User: What surface does this antibody Fv cover on its target, a DUF2624 domain-containing protein from Bacillaceae?

Target: MKFLQHFINQRVQTITAEELLKYADGLDIPLRRREAEEIAFRLRRRRVDLFDEYQREELLREVADITGEQTARKLQKLLAMFE

Starting design: VH: EVQLQQSGAELVKPGASVKLSCTASGFLSFLLAMHWVKQRPEQGLEWIGRIAMLLGSTKYDPKFQGKATITADTSSNTAYLQLSSLTSEDTAVYYCARTRSLDYWGQGTTLTVSS VL: DIVLTQSQKFMSTSVGDRVSVTCKASQNVEEELAWYQQKPGQSPKALIYSTSNRYSGVPDRFTGSGSGTDFTLTISNVQSEDLAEYFCQQYDDYPFTFGGGTKLEIK

Backbone model:
């Protein structure tokens, strides 16, 4: 579990909008290109640990602002699968 | 390096069913969608559908609903295309392709439906 | 369904020339347009995604352009190995659809 979490956190640091769109499609998460670009831009501006509860909640709030609550909830459920 | 390896050619009779497979290489490939595409010489390329490999959820072109069933085995990174009630119209090459932009394609599986 | 029309089924050209393959969508597909190359007897190979982005390993002479409903794949300095059929595909909305293809012949 911690190995997979570490790998996910590393990928997030350099993830592109195109990669976000590919994973969103593969994980059945609705995501538009403009939304993916904004999310990727925000992720590059800081270091995020998706498995720290406070940092995850901050990110999920930002995702909800960009994409809406439904997409953010799907992401939240997905991240819980890897805890 | 990503590779998509498809099962071998099939020769089947009308009315039968067939199950084609596509195995993806690569770490965490189960986080990506797998797509299936049909190609007939005179008809070009037709998108059949796709599966979210981890979740098992599918989307189909309505033309293939009832004809095609897409499944996956996440542990082996393998997607399957089952075709039922085969007719001569199902004779084609079938490709798997990875992700929404179809960035990698399998080698294709030739299906021949003949009496 | 979104219809993609490649109006020319065949195009003939010579090595060193510049050729443009067109694709017209029946509705706006934003930037979600891809191009594929299929050589005789082979699987399709991805060339371009998101209208203009080349995949790694695709030569610079392949460029994608356009927006919304009108898209173009331009091959500059055509080489003999560019003999193939070229397809556009939209992935903006389900079901995903392909253009009918354009066969490029080299004199």
């Amino acid at each position: 579990m911690k190995f997979l979490q570490h790998f996910i956190n590393q990928r997030v640091q350099t993830i592109t909008a195109e990669e976000l769109l590919k994973y969103a499609d593969g994980l059945d998460i609705p995501l538009r290109r403009r939304e993916a670009e904004e999310i990727a831009f925000r992720l590059r501006r800081r270091r995020v640990d998706l498995f720290d509860e406070y940092q995850r909640e901050e990110l999920l709030r930002e995702v909800a602002d960009i994409t809406g609550e439904q997409t953010a909830r799907k992401l939240q459920k997905l991240l819980a699968m890897f805890e | 390096e990503v590779q998509l390896q498809q099962s071998g050619a099939e020769l089947v009779k009308p009315g039968a069913s067939v199950k084609l497979s596509c195995t993806a290489s690569g770490f965490l490939s189960f986080l990506l969608a797998m797509h299936w595409v049909k190609q007939r010489p005179e008809q070009g390329l037709e998108w059949i559908g796709r599966i979210a490999m981890l979740l098992g959820s599918t989307k189909y072109d309505p033309k293939f609903q009832g004809k095609a069933t897409i499944t996956a085995d996440t542990s082996s990174n393998t997607a399957y295309l089952q075709l039922s009630s085969l007719t001569s119209e199902d004779t084609a090459v079938y490709y798997c392709a990875r992700t929404r932009s179809l960035d990698y394609w399998g080698q294709g599986t030739t299906l021949t439906v003949s009496s | 369904d979104i219809v993609l029309t490649q109006s020319q089924k065949f195009m003939s050209t010579s090595v060193g020339d510049r050729v443009s393959v067109t694709c017209k969508a029946s509705q706006n597909v934003e930037e979600e347009l891809a191009w594929y190359q299929q050589k005789p007897g082979q699987s399709p190979k991805a060339l371009i995604y998101s209208t203009s982005n080349r995949y790694s390993g695709v030569p610079d002479r392949f460029t994608g352009s356009g927006s919304g409903t009108d898209f173009t794949l331009t091959i500059s300095n055509v080489q003999s190995e560019d003999l193939a059929e070229y397809f556009c595909q939209q992935y903006d909305d389900y079901p995903f659809t392909f253009g009918g293809g354009t066969k490029l012949e080299i004199k």

Model: It covers a mostly helical surface, where aromatic side chains and leucines lie beside a stretch of mixed charges. Nothing here is measured; all structures and effects on binding are a model's predictions. Binder residues are labelled heavy or light and numbered sequentially along each chain.

User: Heavy Leu31, in CDR-H1, rests against target Tyr23. Is it correct that tyrosine in place of heavy Leu31 is predicted to outperform the starting design?

Model: No, it is predicted to underperform badly. No reliable pose emerges, so contacts cannot explain the drop, though the ring may be too bulky.

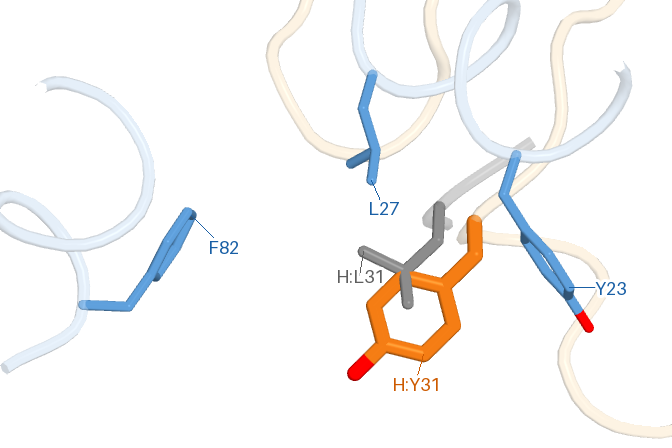
Tyrosine (orange) in place of heavy Leu31 (gray), with target Tyr23, Leu27 and Phe82 in blue. Here and below, any dashes link polar atoms that lie close in one sampled model; the discussion ignores those that don't recur across predictions.

User: Heavy Arg100, in CDR-H3, lies against target Leu21 and Asp25, near the target's similarly charged Arg33. What is predicted for asparagine in place of heavy Arg100 together with tyrosine in place of heavy Leu31?

Model: Decline, a steep one. The pose is uncertain, and since the tyrosine alone does comparable harm, asparagine's effect is unknown.

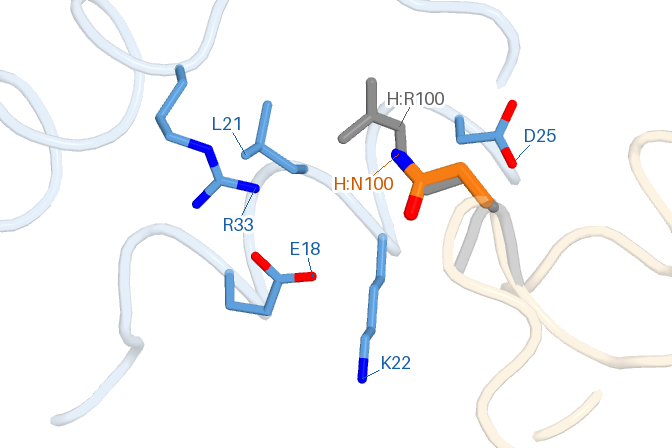
Asparagine in place of heavy Arg100, with target Leu21, Asp25 and Arg33.

User: Light Glu32, in CDR-L1, forms a salt bridge with target Arg33, while light Asp93, in CDR-L3, has no lasting contact. Good or bad for binding: tyrosine in place of light Glu32 plus asparagine in place of light Asp93?

Model: Bad, by prediction. The tyrosine meets target Arg32 and Arg33, hydrogen bonding to the latter's backbone, and the asparagine stays unengaged. Heavy Phe27 and Arg100 each lose some packing. Removing two acids near basic residues may be the cost, but neither mutation is isolated.

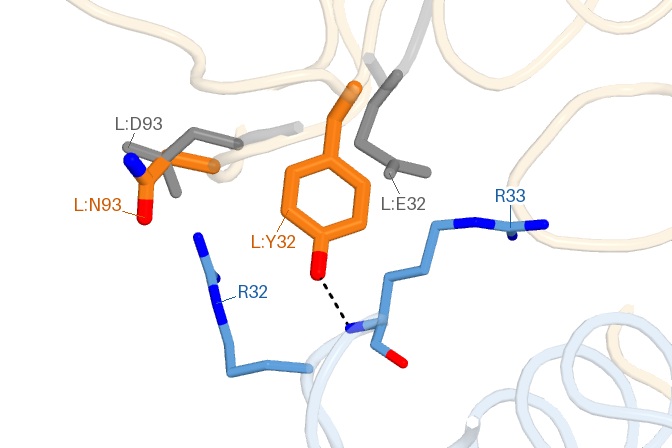
Tyrosine in place of light Glu32 and asparagine in place of light Asp93, with target Arg32 and Arg33.

User: In CDR-H1, heavy Phe27 touches target Phe3 and Phe7, and heavy Leu31 touches target Tyr23. Is valine in place of heavy Phe27, with isoleucine in place of heavy Leu31, likely to gain or lose affinity?

Model: It is expected to lose affinity. There is no dependable pose, and either mutation could be responsible.

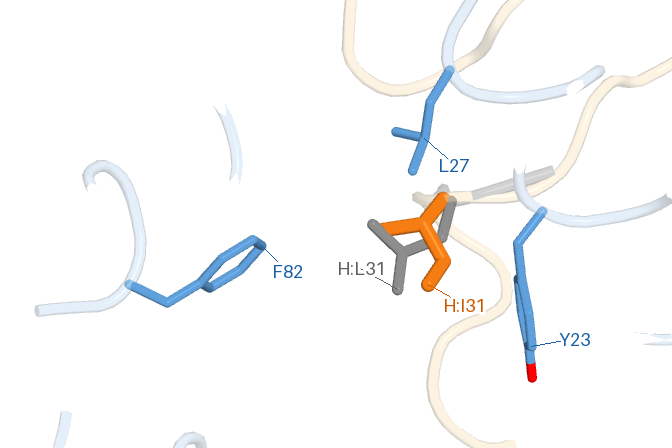
Isoleucine in place of heavy Leu31, with target Tyr23, Leu27 and Phe82.

User: Gain, loss or no change from valine in place of heavy Leu31 alone, at that contact with target Tyr23?

Model: A large predicted loss, with no settled pose. Valine is shorter and branches nearer the backbone. As tyrosine also fares poorly, the site probably suits leucine's particular reach and shape.

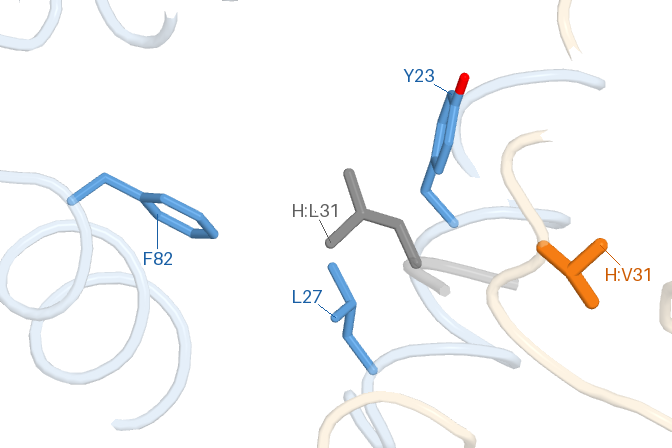
Valine in place of heavy Leu31, overlaid on the earlier design's pose, with target Tyr23, Leu27 and Phe82.

User: Does aspartate in place of heavy Arg100, which contacts target Leu21 and Asp25, outperform the running best?

Model: No, its predicted binding falls far short, and its placement is unreliable. An acid might seem suited to nearby target Arg33, but this short one plausibly sacrifices packing and repels target Asp25.

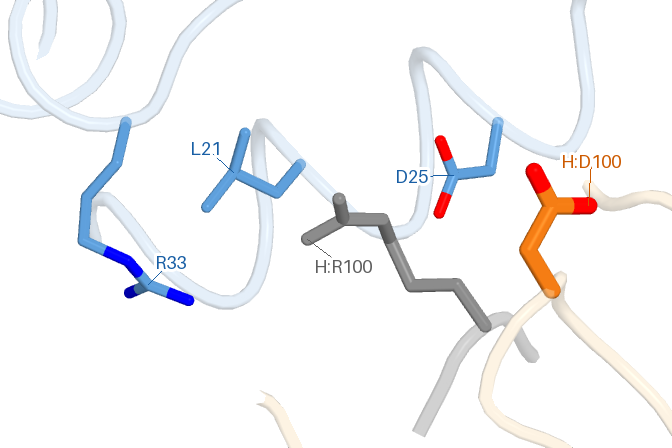
Aspartate in place of heavy Arg100, with target Leu21, Asp25 and Arg33.

User: Heavy Leu54, in CDR-H2, touches target Leu27, and heavy Thr99, in CDR-H3, touches target Lys22. What verdict describes lysine in place of heavy Leu54 with arginine in place of heavy Thr99?

Model: Decline, predicted to be severe. No clear pose results. Putting positive charge against either a leucine or a lysine could be costly, and the two effects cannot be separated.

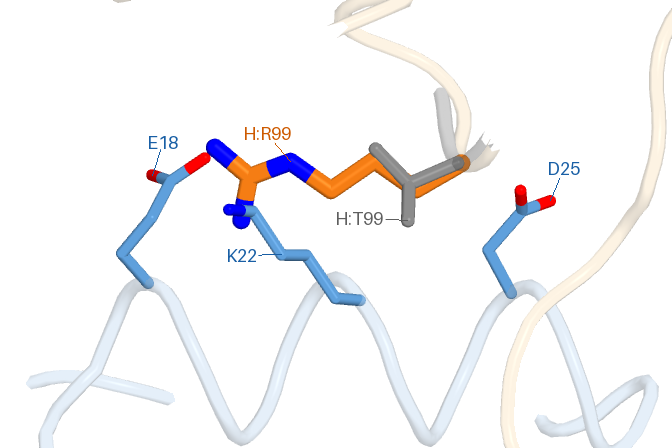
Arginine in place of heavy Thr99, overlaid on the earlier design's pose, with target Glu18, Lys22 and Asp25.

User: In CDR-H3, heavy Asp103 makes a salt bridge to target Lys22, while heavy Arg100 covers target Leu21 and Asp25. Good or bad: lysine in place of heavy Arg100 and leucine in place of heavy Asp103?

Model: Very bad for modelled binding, with the pose unresolved. Leucine cannot keep the salt bridge, although the lysine may share the blame.

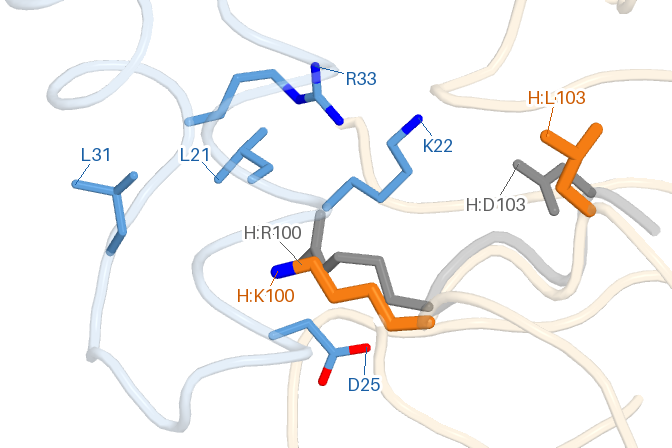
Lysine in place of heavy Arg100 and leucine in place of heavy Asp103, with target Leu21, Lys22 and Asp25.

User: Assess glutamine in place of light Glu32, the salt bridge partner of target Arg33: is affinity likely to rise or fall?

Model: It is predicted to fall. Glutamine still touches and hydrogen bonds to target Arg33, and new contacts appear elsewhere, including a salt bridge from light Glu30 to target Arg34. With size nearly unchanged, the missing charge probably matters.

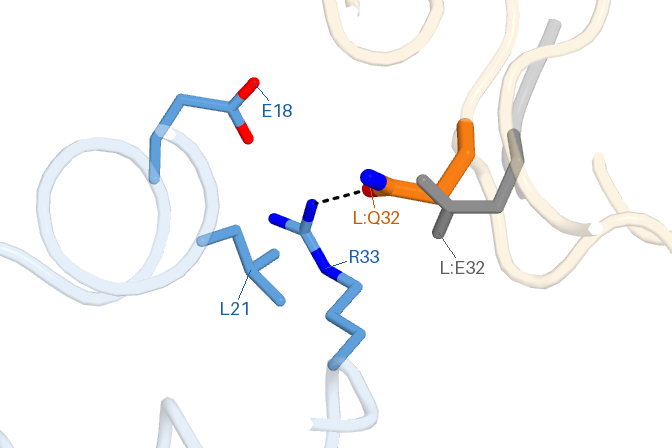
Glutamine in place of light Glu32, with target Glu18, Leu21 and Arg33.

User: Heavy Ser57, in CDR-H2, hydrogen bonds to Asp28 in a target loop. Gain, loss or no change from threonine in place of heavy Ser57?

Model: Essentially no predicted change. Threonine's hydroxyl keeps the bond, and its extra methyl seems to add little.

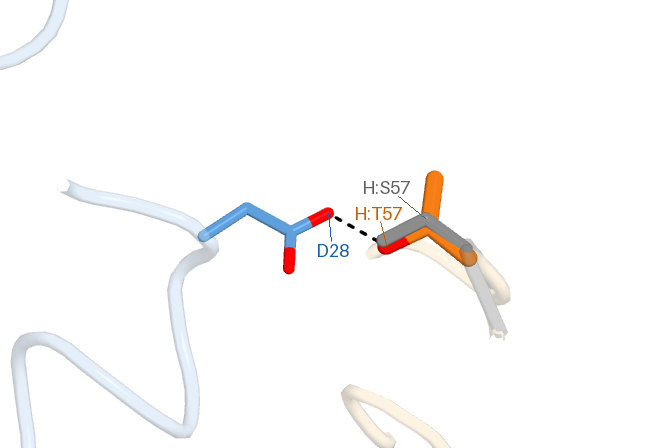
Threonine in place of heavy Ser57, with target Asp28.

User: Heavy Leu32, in CDR-H1, sits against target Lys22 and Tyr23, and heavy Arg100 against target Leu21 and Asp25. Does asparagine in place of heavy Leu32, with lysine in place of heavy Arg100, beat the running best?

Model: No, it is computed to bind far worse and has no trustworthy pose. Polar asparagine may cover the target's tyrosine poorly, but the accompanying lysine prevents a firm attribution.

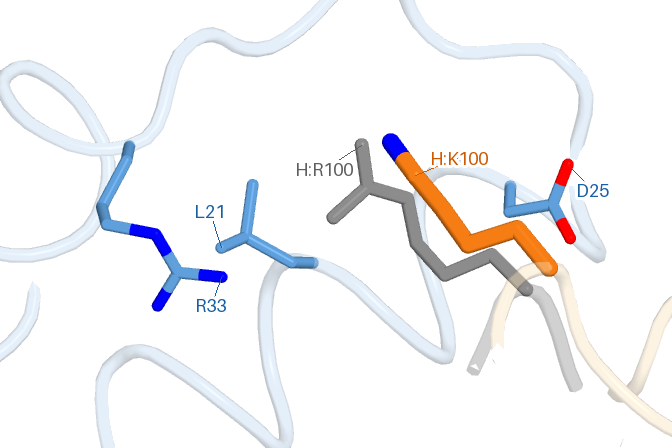
Lysine in place of heavy Arg100, with target Leu21, Asp25 and Arg33.

User: Heavy Arg50, in CDR-H2, forms salt bridges with target Asp25 and Asp28. What is the predicted consequence of tyrosine in place of heavy Arg50?

Model: None, roughly, so the starting design remains the running best. Tyrosine only grazes target Asp25, which loses its hydrogen bond to light Tyr94. However, heavy Arg100 now pairs with that aspartate and heavy Ala52 meets target Gly26, perhaps compensating.

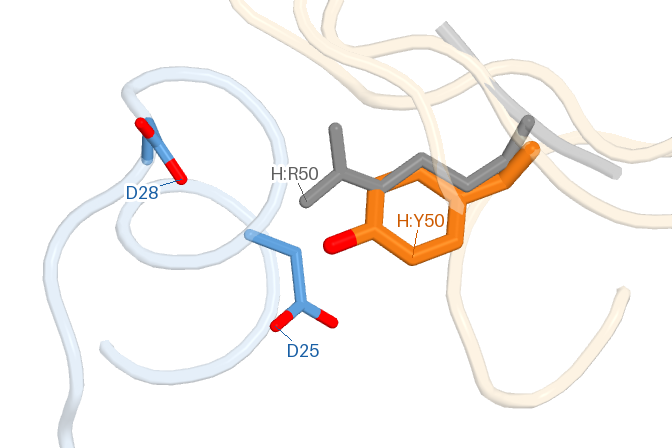
Tyrosine in place of heavy Arg50, with target Asp25 and Asp28.

User: Light Phe96, in CDR-L3, makes no consistent target contact. Good or bad: leucine in place of light Phe96?

Model: Good for predicted binding, and this variant becomes the running best. Leucine makes no consistent contact either, but target Asp25 gains a backbone hydrogen bond from heavy Arg50 and a salt bridge with heavy Arg100. Some packing against target Phe3, Leu4 and Leu21 disappears. The benefit looks indirect, possibly from giving neighbouring loops room to settle.

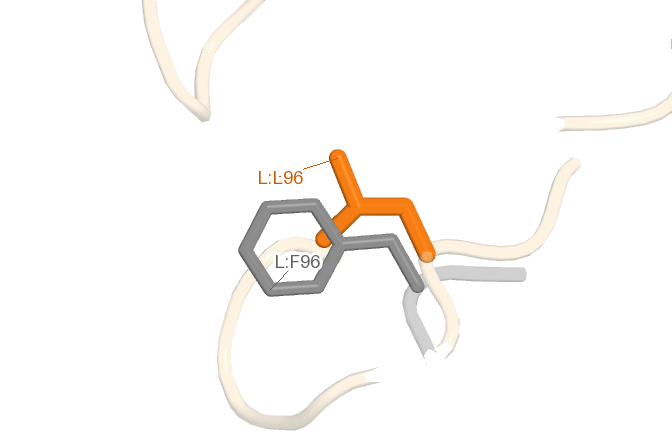
Leucine in place of light Phe96, with no target residue near enough to show.

User: Heavy Ala52, in CDR-H2, just brushes target Gly26 and Asp28, while heavy Arg100 now lies against target Asp25 in a salt bridge. Is affinity likely to rise or fall with serine in place of heavy Ala52 and tyrosine in place of heavy Arg100?

Model: It is expected to rise, and both mutations carry forward. Serine hydrogen bonds to the backbone of target Gly26. Tyrosine spreads across target Leu21, Lys22 and Asp25 and hydrogen bonds to target Glu18. Target Lys22 also gains a hydrogen bond from heavy Ser101 and is no longer close to positive heavy Arg98. Broader packing and added hydrogen bonds plausibly outweigh the lost salt bridge, though each mutation's share is unknown.

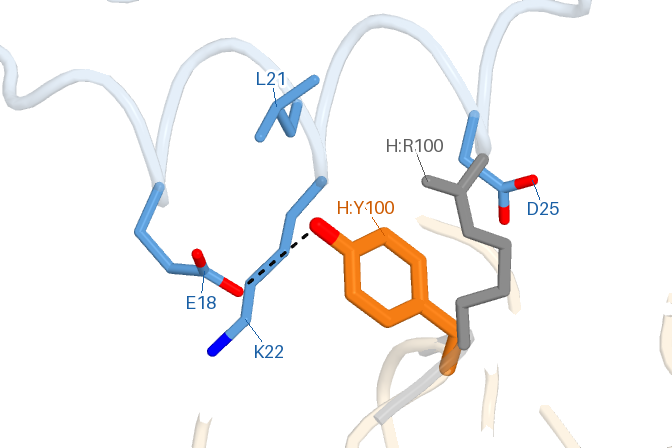
Tyrosine in place of heavy Arg100, with target Glu18, Leu21, Lys22 and Asp25.

User: Light Glu31, in CDR-L1, has no stable target contact in the running best. Gain, loss or no change from glutamine in place of light Glu31?

Model: No appreciable change is predicted, and the mutation is not kept. Glutamine is equally unengaged, which may explain why charge matters less here than at light Glu32.

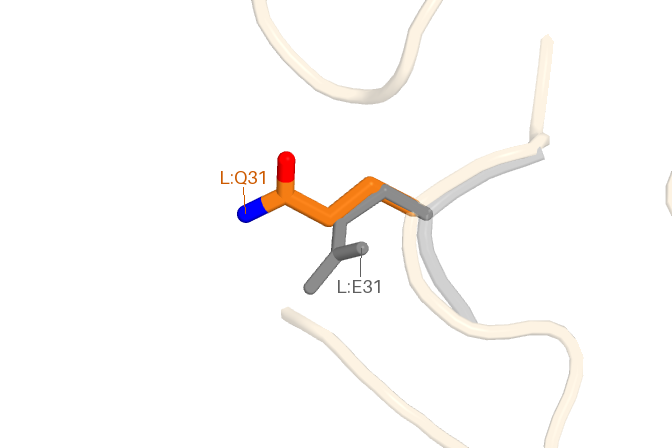
Glutamine in place of light Glu31, with no target residue near enough to show.

User: Heavy Leu55, in CDR-H2, leans on target Leu27 and Asp28. Does tyrosine in place of heavy Leu55 outperform the running best?

Model: No, predicted performance is on par, so leucine stays. Tyrosine retains only the contact with target Leu27, which either side chain apparently covers adequately.

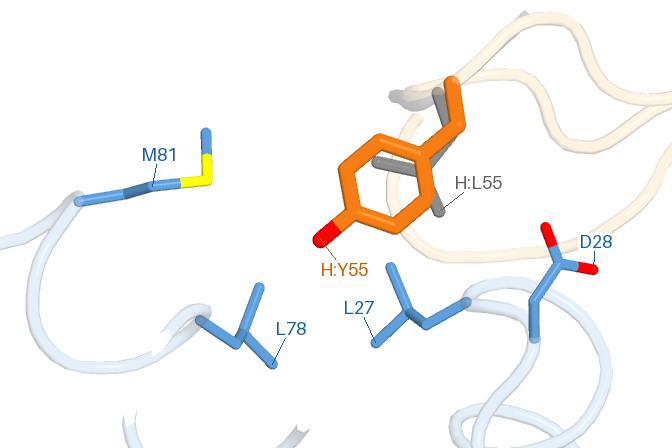
Tyrosine in place of heavy Leu55, with target Leu27, Asp28, Leu78 and Met81.

User: Light Tyr94, in CDR-L3, hydrogen bonds to target Asp25. Give a verdict on the modelled effect of lysine in place of light Tyr94.

Model: Negligible, so tyrosine stays. Lysine scarcely reaches target Asp25. The hydrogen bond may contribute little, or loose charge attraction may replace it.

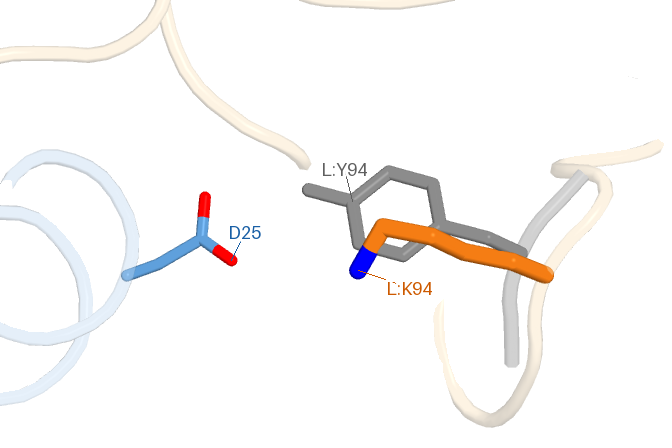
Lysine in place of light Tyr94, with target Asp25.

User: Heavy Phe27 now rests on target Leu4 and Phe7. Gain, loss or no change from valine in place of heavy Phe27 alone?

Model: A predicted gain, and the mutation is kept. Valine meets target Phe3 and Phe7, heavy Leu28 picks up target Phe7 and Arg11, and heavy Phe30 reaches target Leu4. The smaller side chain probably lets CDR-H1 fit closer to the helix. This casts suspicion on the isoleucine in the earlier pairing, although the background has since changed.

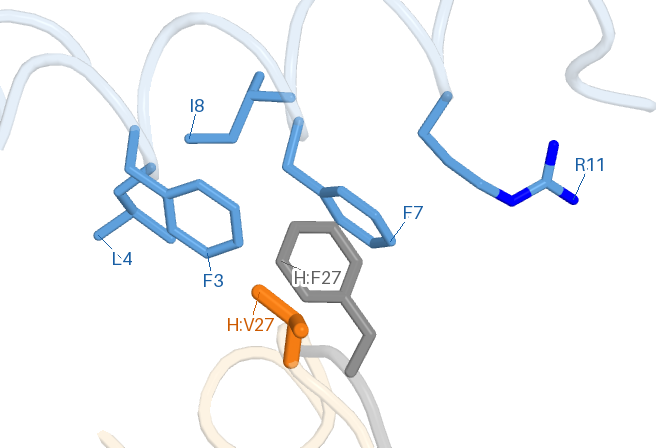
Valine in place of heavy Phe27, with target Phe3, Leu4, Phe7, Ile8 and Arg11.

User: Which design is best overall?

Model: The one combining leucine in place of light Phe96, serine in place of heavy Ala52, tyrosine in place of heavy Arg100 and valine in place of heavy Phe27. It is predicted to bind far better than the start, with a confidently modelled interface.

Final design: VH: EVQLQQSGAELVKPGASVKLSCTASGVLSFLLAMHWVKQRPEQGLEWIGRISMLLGSTKYDPKFQGKATITADTSSNTAYLQLSSLTSEDTAVYYCARTYSLDYWGQGTTLTVSS VL: DIVLTQSQKFMSTSVGDRVSVTCKASQNVEEELAWYQQKPGQSPKALIYSTSNRYSGVPDRFTGSGSGTDFTLTISNVQSEDLAEYFCQQYDDYPLTFGGGTKLEIK

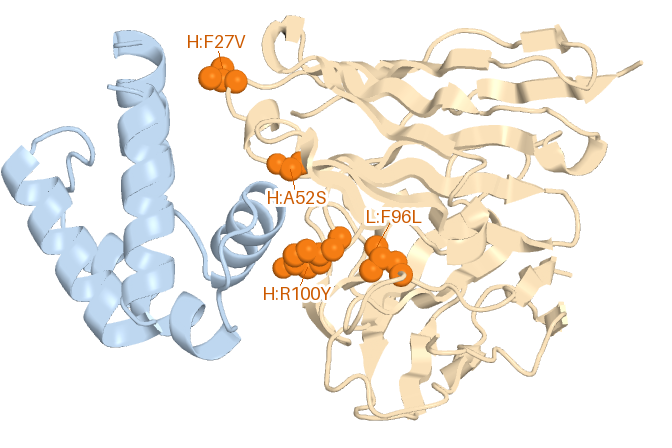
The whole final complex, with the target pale blue, the binder pale orange and side chains that differ from the start as orange spheres.

User: What does this target want from a binder?

Model: The predictions favor well-fitted hydrophobic side chains over the target's nonpolar surface: heavy Val27, Leu28 and Phe30 around target Phe3, Leu4 and Phe7, and heavy Leu31, Leu32 and Leu54 around target Tyr23 and Leu27.

Along the polar stretch, they favor heavy Tyr100 across target Leu21, Lys22 and Asp25, together with the small hydroxyl of heavy Ser52 at target Gly26. Acids face the basic residues, light Glu32 at target Arg33 and, on weaker evidence, heavy Asp103 at target Lys22. Light Leu96 seems to help indirectly, while heavy positions 50, 55 and 57 and light positions 31 and 94 each tolerate the one alternative tried.

The predictions argue against tyrosine or valine at heavy 31, aspartate at heavy 100 and neutralizing light Glu32. Adding positive charges at heavy 54 and 99 together also looks unfavorable.